Nanobody recognition of a bacterial DUF2171 domain

The surface that this nanobody covered on its target, a bacterial DUF2171 domain-containing protein, was made of β-strands bearing aromatic and aliphatic side chains, an adjoining loop rich in glycine and acidic residues, and a stretch near the C-terminus. The structures and effects described here are predictions from a structural model, plausible but never verified by measurement.

Target sequence: MFDPSHVEIGDQTYLEEGGDPFGAVRGVRGEALVVWIQNAGDFEVPFGAVRSAHDHKVVLDPDRIDDALRDAIAHAEDALLSPREEIE

Starting nanobody: EVQLQASGGGLVQAGGSLRLSCAASGRTDGDYPTAWFRQAPGKEREFVTAISSSGSSTSYTDSVKGRFTISRDNAKNTVYLEMNSLKPEDTAVYYCATRVLDVDYEYLDFEFKIYWGQGTQVTVSS

Co-folded model of the target and the binder:
């Protein structure tokens, strides 16, 4: 029952409720969200991969995203929070 | 723009306890991870602990595990660091930091930016 009209540009994206955001919605293209990930670029996320969207948060179903997106999410979260990276 | 205010530092004897606070103000409508770092004299700033936006996931550097506890109260937009069994080696200026999505809607430029609080001094005497 995903309704894309409830998603706004800038809504942050998550793999689980209560986790940290890995990226954000940059737009909607056809029947997919365009999701931006820092240092990885844009990914198209089919509406069928959205578990929920509310309160400016979009939660994806990790079993319904492709391998390229899954890999980008895994590296982006660590890189943005890592104590080993320069923090400015 | 987010402003962070770290507080709760002070002078304490070895074995003592302190509770640091990192209060956020400004744009607090997103979920953001928050971390504590510390810098001792003559040393580089080092990671201490981090907490996820919801508070459900935490991490700690090895030297503080079992002695420090990070928590958050999102109703107050505040992250806490409970420091127990303090040692002289914990003496440092402690800084909190958070990561916030910054959006330029005119050009759709997106960036996660890191905001730092002012430091709060913790001094542990032997």

Residues are numbered sequentially along each chain, not by an antibody scheme. At the outset, the binder's CDR3 lay across the target's strands around Ala24 and Trp36, CDR2 met the loop at Gly18 and Asp20, and Asp31 of CDR1 formed a salt bridge with target Lys57. Each step mutated the running best, initially the starting nanobody, and was compared with it.

Step 1. P33Q replaced a CDR1 proline that rested against target Asp20. Predicted affinity was essentially unchanged, and the proline stayed. Glutamine kept the Asp20 contact and also reached target Leu81, but a flexible polar side chain probably gains little from touching a leucine.

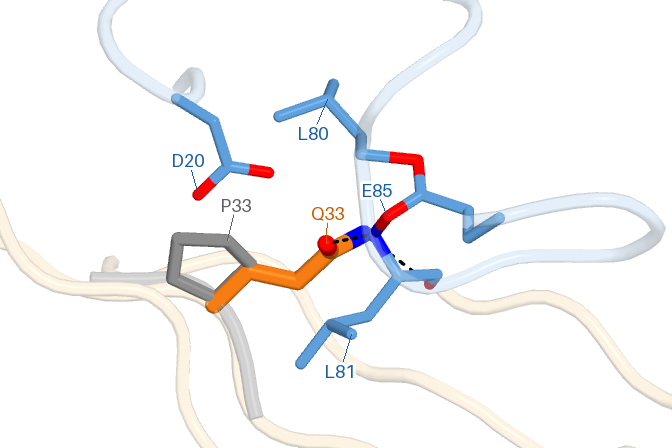
P33Q near target Asp20, Leu80 and Leu81, with the old side chain gray, the new one orange and target residues blue. Here and below, any dashes link polar atoms that lie close in one sampled model; the text counts only contacts that most of the models share.

Step 2. S54W altered a CDR2 serine that touched target Gly18 and hydrogen-bonded to its backbone. Predicted affinity rose, and this design became the running best. Tryptophan spread over the target's Tyr14, Glu17, Gly18, Gly19, Lys57 and Val59 and made a hydrogen bond to the Gly19 backbone. Glycines leave their backbone exposed to a flat ring, and the broad indole probably helped by covering both this loop and the neighboring strand side chains.

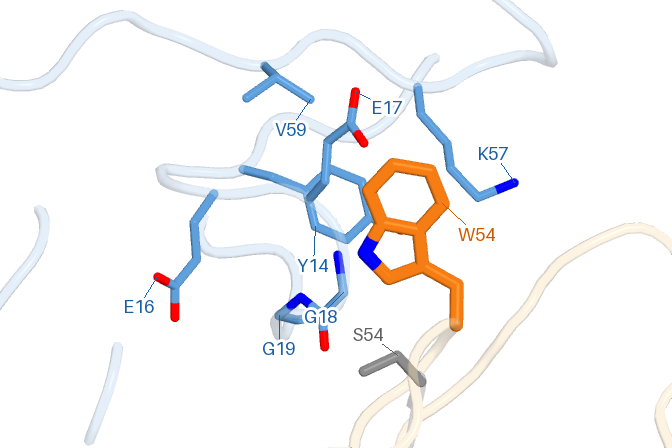
S54W with target Tyr14, Glu17, Gly18, Gly19, Lys57 and Val59.

Step 3. S53A+F112L changed two loops. In CDR2, Ser53 hydrogen-bonded to target Gly19 and Asp20; in CDR3, Phe112 lay against target Pro21, Phe22, Gly23, Trp36 and Gln38. The pair had lower predicted affinity and was dropped. Ala53 kept only the backbone bond to Asp20, while Leu112 retained just Trp36 and a backbone bond to Gln38. Leucine seemed too small to replace the ring, although this step alone could not divide the blame.

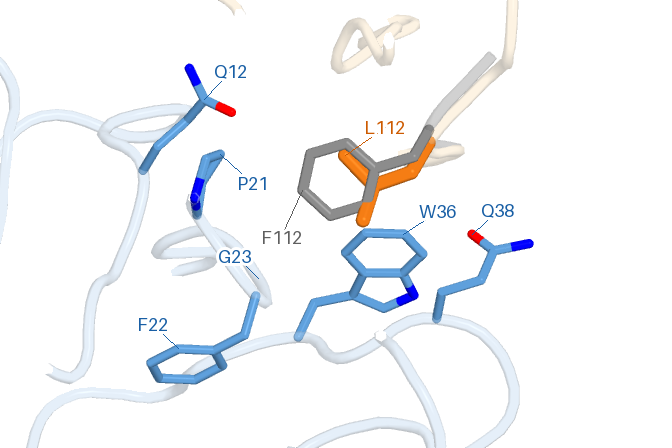
F112L with target Pro21, Phe22, Gly23, Trp36 and Gln38.

Step 4. R99K+F110L fell within CDR3. Arg99 hydrogen-bonded to the backbone of target Pro21 and leaned on Leu80, and Phe110 covered target Ile9, Ala24, Val25, Arg26 and Trp36. Predicted affinity fell, so neither mutation was kept. Lys99 touched target Leu81 instead of its former partners, Leu110 reached only Arg26 and Trp36, and the binder's Phe112 lost target Phe22. Both substitutions preserved chemical class but changed shape, and either could have loosened the fit.

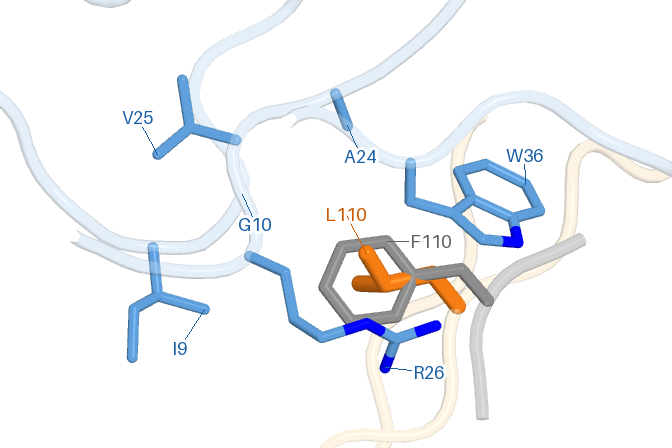
F110L with target Ile9, Ala24, Val25, Arg26 and Trp36.

Step 5. I114L exchanged a CDR3 isoleucine that had no lasting contact with the target. With predicted affinity about level, the running best stood. Leucine grazed target Leu81, which the binder's Pro33 now also touched, but these peripheral contacts apparently counted for little.

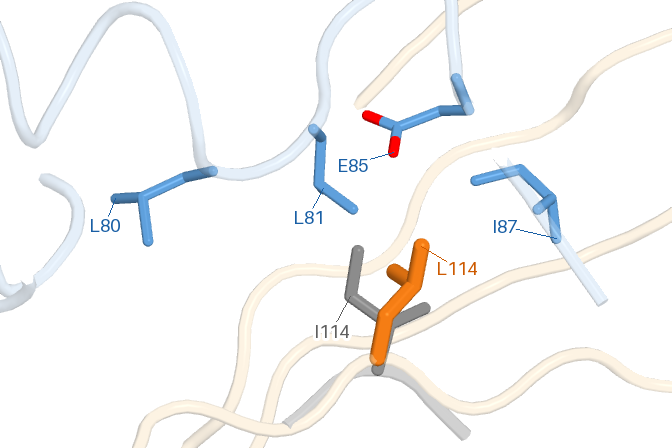
I114L near target Leu80, Leu81, Glu85 and Ile87.

Step 6. A35S added a hydroxyl to a CDR1 residue that did not engage the target. It made no appreciable difference to predicted affinity and was not retained. Serine found no target partner either, and a contact gained between binder Leu108 and target Ile9 brought no evident benefit.

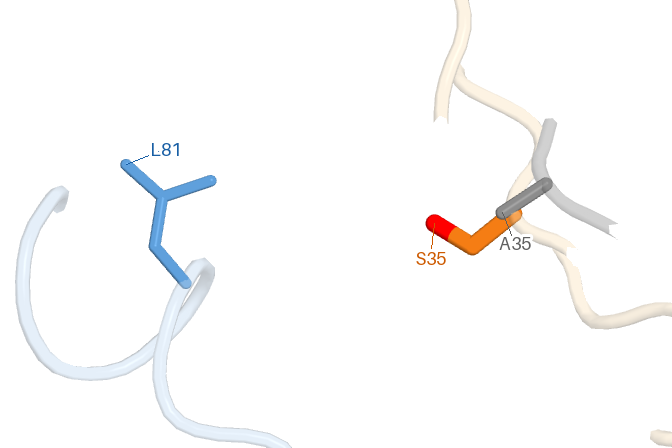
A35S near target Leu81.

Step 7. W54Y put a different aromatic residue in place of the tryptophan spanning target Tyr14, Lys57, Val59 and the loop from Glu17 to Gly19. The result was lower predicted affinity, and tryptophan remained. Tyrosine still met Tyr14 and Lys57 but lost Val59 and the loop, including the Gly19 hydrogen bond. Aromatic character alone was evidently insufficient; the site seemed to need the breadth of fused rings.

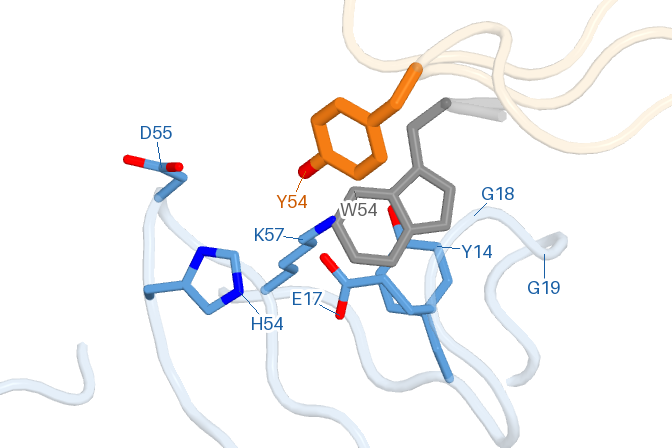
W54Y with target Tyr14, Glu17, Gly18, Gly19 and Lys57.

Step 8. Y105D+F112H replaced two CDR3 rings: Tyr105, which brushed target Ile9, and Phe112, which occupied the patch from target Pro21 to Gly23 beside Trp36 and Gln38. Predicted affinity declined, and the pair was discarded. Asp105 made no persistent contact, though binder Tyr107 took up Ile9. His112 held Gly23, Trp36 and the backbone bond to Gln38 but lost Pro21 and Phe22. A smaller, more polar ring may suit this largely nonpolar patch poorly, but the aspartate could also have contributed.

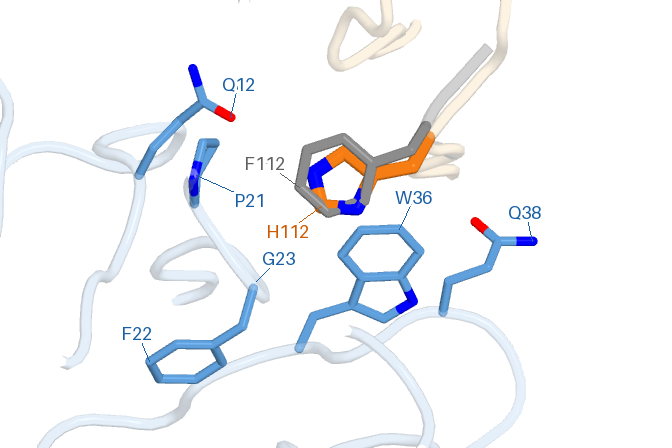
F112H with target Pro21, Phe22, Gly23, Trp36 and Gln38.

Step 9. S52P+R99K changed the CDR2 serine that hydrogen-bonded to the target's Gly18 backbone and touched Gly19, along with the arginine linking target Pro21 and Leu80. This combination lowered predicted affinity and was set aside. Pro52 merely touched Gly18, and Lys99 kept the Pro21 bond without Leu80. The binder's Ser53 lost its bonds to Gly19 and Asp20, and its Pro33 shifted from Asp20 to Leu81; new contacts from binder Phe37 and Phe112 did not compensate. Proline may have distorted CDR2, though its effect was not separated from that of lysine.

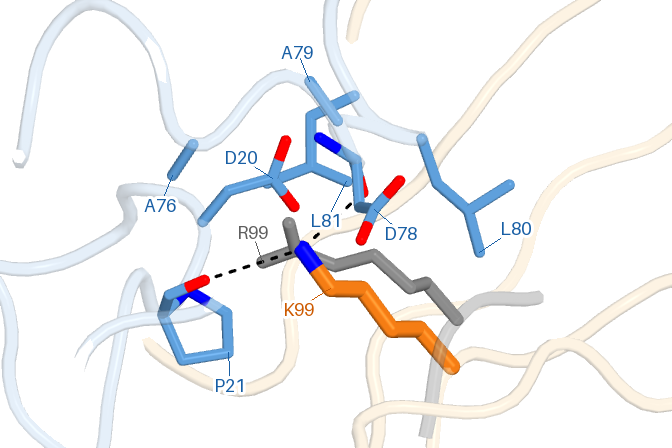
R99K with target Asp20, Pro21, Leu80 and Leu81.

Step 10. S53A+S57Q involved two CDR2 serines, the first hydrogen-bonded to target Gly19 and Asp20, the second only skimming target Gly18. Predicted affinity was higher, and both mutations entered the running best. Ala53 preserved the backbone bond to Asp20, while the longer Gln57 lay against Gly18 and hydrogen-bonded to target Glu16. That reach may have helped, but neither mutation was tested alone. Since alanine was acceptable here, F112L became the likelier cause of the loss in step 3.

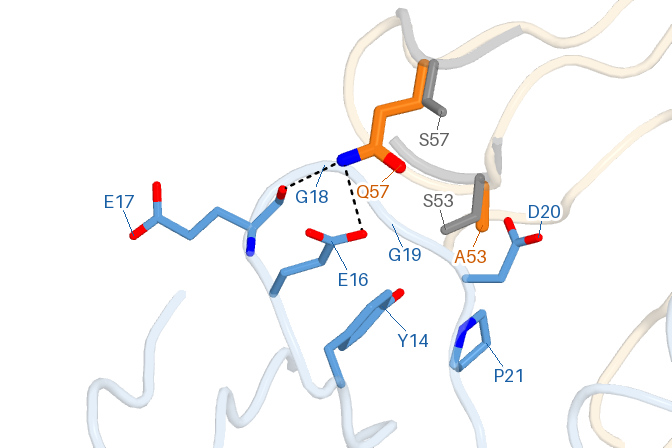
S53A+S57Q with target Glu16, Gly18, Gly19 and Asp20.

Step 11. S56G removed a CDR2 side chain that by then had no regular contact with the target. The mutation raised predicted affinity and was carried forward. Glycine made no contact itself, but binder Ala53 gained a main-chain hydrogen bond with the backbone of target Gly19. Meanwhile binder Ser52 lost its bond to Gly18, and Gln57 let go of Glu16 and Gly18. Glycine permits backbone angles that other residues resist, so it may have let CDR2 settle closer to the target's main chain.

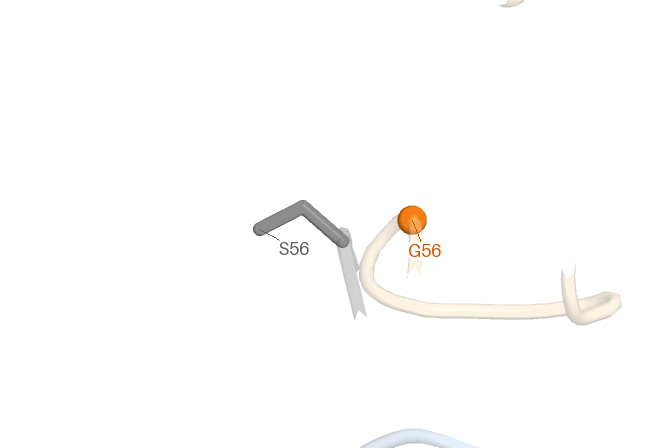
S56G, with no target residue close enough to be drawn.

Step 12. S52G stripped the side chain from the serine now resting on target Gly19. Predicted affinity dropped sharply, and the serine was retained. Gly52 made only a glancing contact with target Asp20. The binder's Ala53 and Trp54 both lost their backbone bonds with Gly19, and its Asp31 lost one to target Gln12. A side chain at position 52 probably supported the loop's shape, so flexibility that helped at position 56 was costly here.

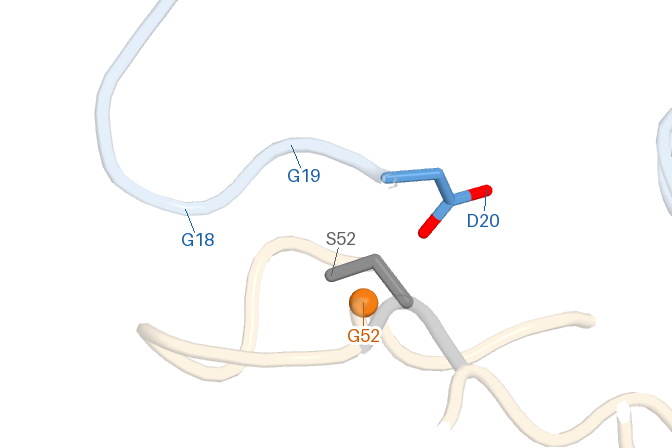
S52G with target Gly18, Gly19 and Asp20.

Step 13. R99Y+F112V replaced the CDR3 residues on either side of target Pro21: the arginine that also met Leu80, and the phenylalanine that extended to Trp36 and Gln38. Much lower predicted affinity ruled the pair out. The model could no longer place the binder reliably, so no new contacts could be assigned. Valine's short reach would fit the earlier losses with smaller residues at 112, but tyrosine also removed the charge and hydrogen-bond geometry of Arg99.

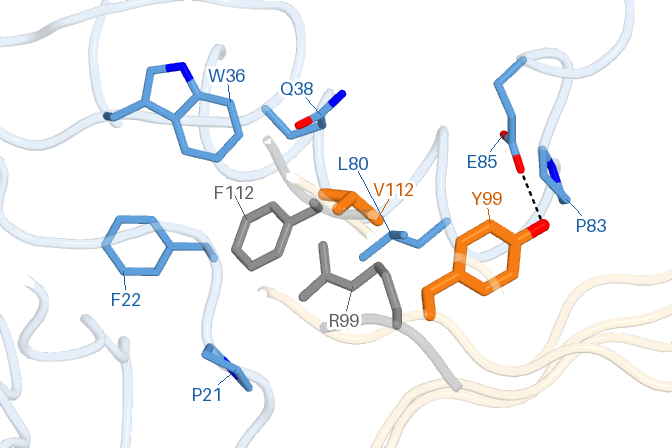
R99Y+F112V with target Pro21, Phe22, Trp36, Gln38 and Leu80.

Step 14. I114H introduced a polar ring in place of the CDR3 isoleucine that stood clear of the target. Predicted affinity hardly moved, and isoleucine stayed. Histidine formed no stable contact either, suggesting, as leucine had, that this position lay outside the working interface.

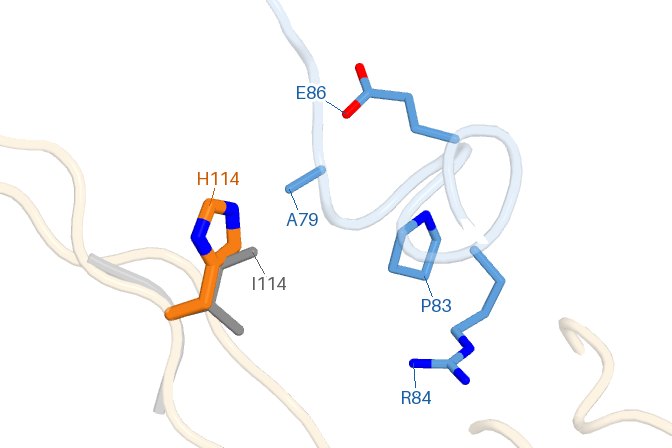
I114H near target Ala79, Pro83, Arg84 and Glu86.

Step 15. L101V+F110S shortened two CDR3 side chains that shared target Gly10, Ala24 and Trp36. Leu101 also touched target Gln12, and Phe110 extended to Ile9, Val25 and Arg26. Predicted affinity was far lower, and both original residues were kept. No dependable binding arrangement emerged. Losing so much nonpolar bulk probably left the strand surface uncovered, although the share of each mutation was unknown.

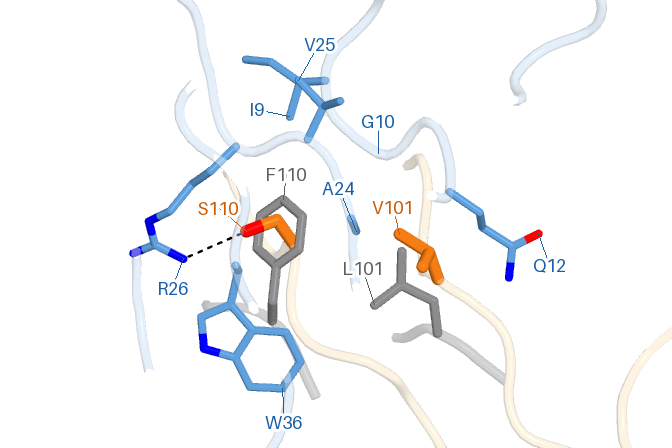
L101V+F110S with target Ile9, Gly10, Gln12, Ala24, Val25, Arg26 and Trp36.

Step 16. W54S restored the starting serine in the remodeled CDR2, where tryptophan contacted target Tyr14, Glu17, Gly18, Lys57 and Val59 and shared a backbone bond with Gly19. A large fall in predicted affinity followed, and the reversion was rejected. Serine touched and hydrogen-bonded to Gly18 alone. Bonds from binder Ser52 to Gly18 and Gln57 to Glu16 returned, while those from Ala53 to Gly19 and Asp31 to Gln12 disappeared. The recovered polar contacts were apparently no substitute for the surface covered by the indole.

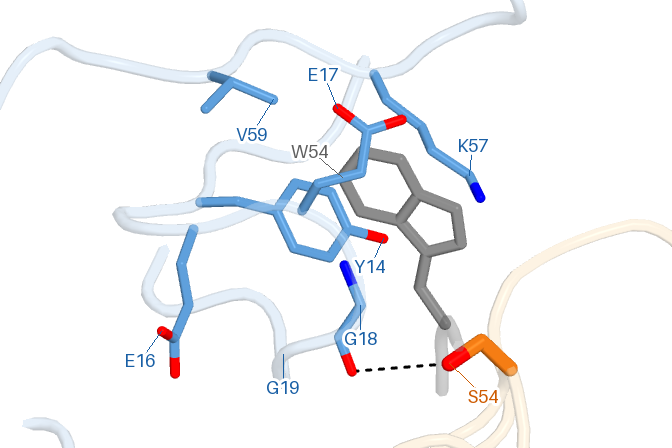
W54S with target Tyr14, Glu17, Gly18, Gly19, Lys57 and Val59.

Step 17. A35S+S52V combined a change at the noncontacting CDR1 alanine with one at the serine against target Gly19. Predicted affinity stayed much the same, and neither was adopted. Ser35 again touched nothing on the target, while Val52 met both Gly19 and Asp20. Read alongside glycine and proline, valine suggested that position 52 needed a small side chain on an ordinary backbone more than it needed a hydroxyl.

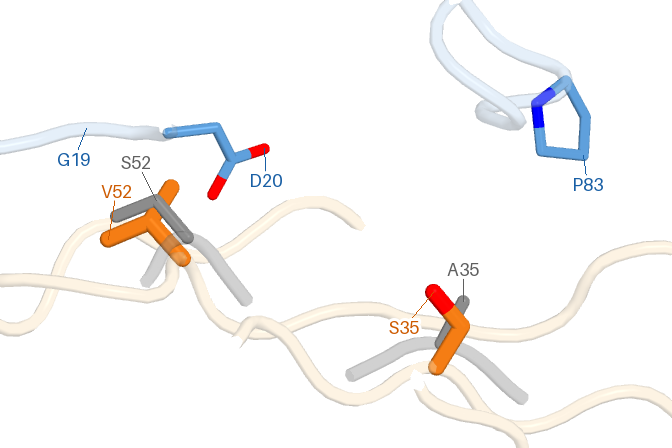
A35S+S52V with target Gly19, Asp20 and Pro83.

The best design overall was that of step 11, carrying S53A+S54W+S56G+S57Q, all in CDR2. Its predicted affinity was far higher than that of the starting nanobody, and its interface was modeled with confidence.

Final nanobody: EVQLQASGGGLVQAGGSLRLSCAASGRTDGDYPTAWFRQAPGKEREFVTAISAWGGQTSYTDSVKGRFTISRDNAKNTVYLEMNSLKPEDTAVYYCATRVLDVDYEYLDFEFKIYWGQGTQVTVSS

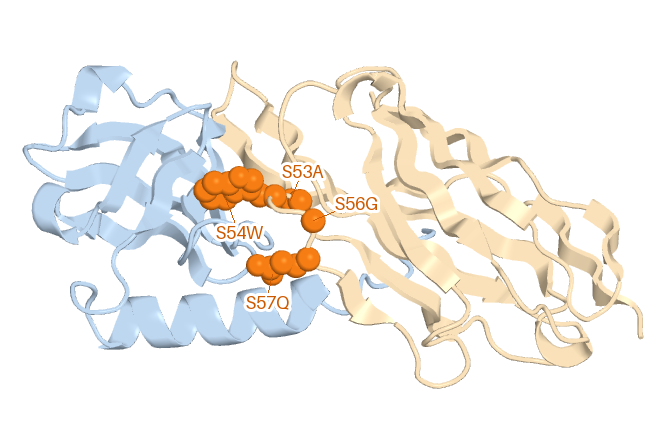
The whole final complex, with the target pale blue, the binder pale orange and the side chains that differ from the start as orange spheres.

On this target, the predictions favored broad nonpolar side chains combined with hydrogen bonds to exposed backbone. The clearest preference was for tryptophan at binder position 54, bridging the target's glycine-rich loop and Tyr14, Lys57 and Val59. Around it they favored serine or valine at 52, glycine at 56, and Ala53 with its backbone bonded to target Gly19 and Asp20. Gln57 arrived with Ala53 but had no lasting contact in the final complex. In CDR3 they favored keeping Leu101, Phe110 and Phe112 around target Trp36, and Arg99 against Pro21 and Leu80, although these were tested only in paired mutations. The binder's Asp31 retained its salt bridge with target Lys57 but was never varied, and the substitutions tried at 33, 35 and 114 made little difference. The predictions argued against smaller residues at 54, glycine and possibly proline at 52, and smaller or more polar replacements for the CDR3 side chains covering the strands.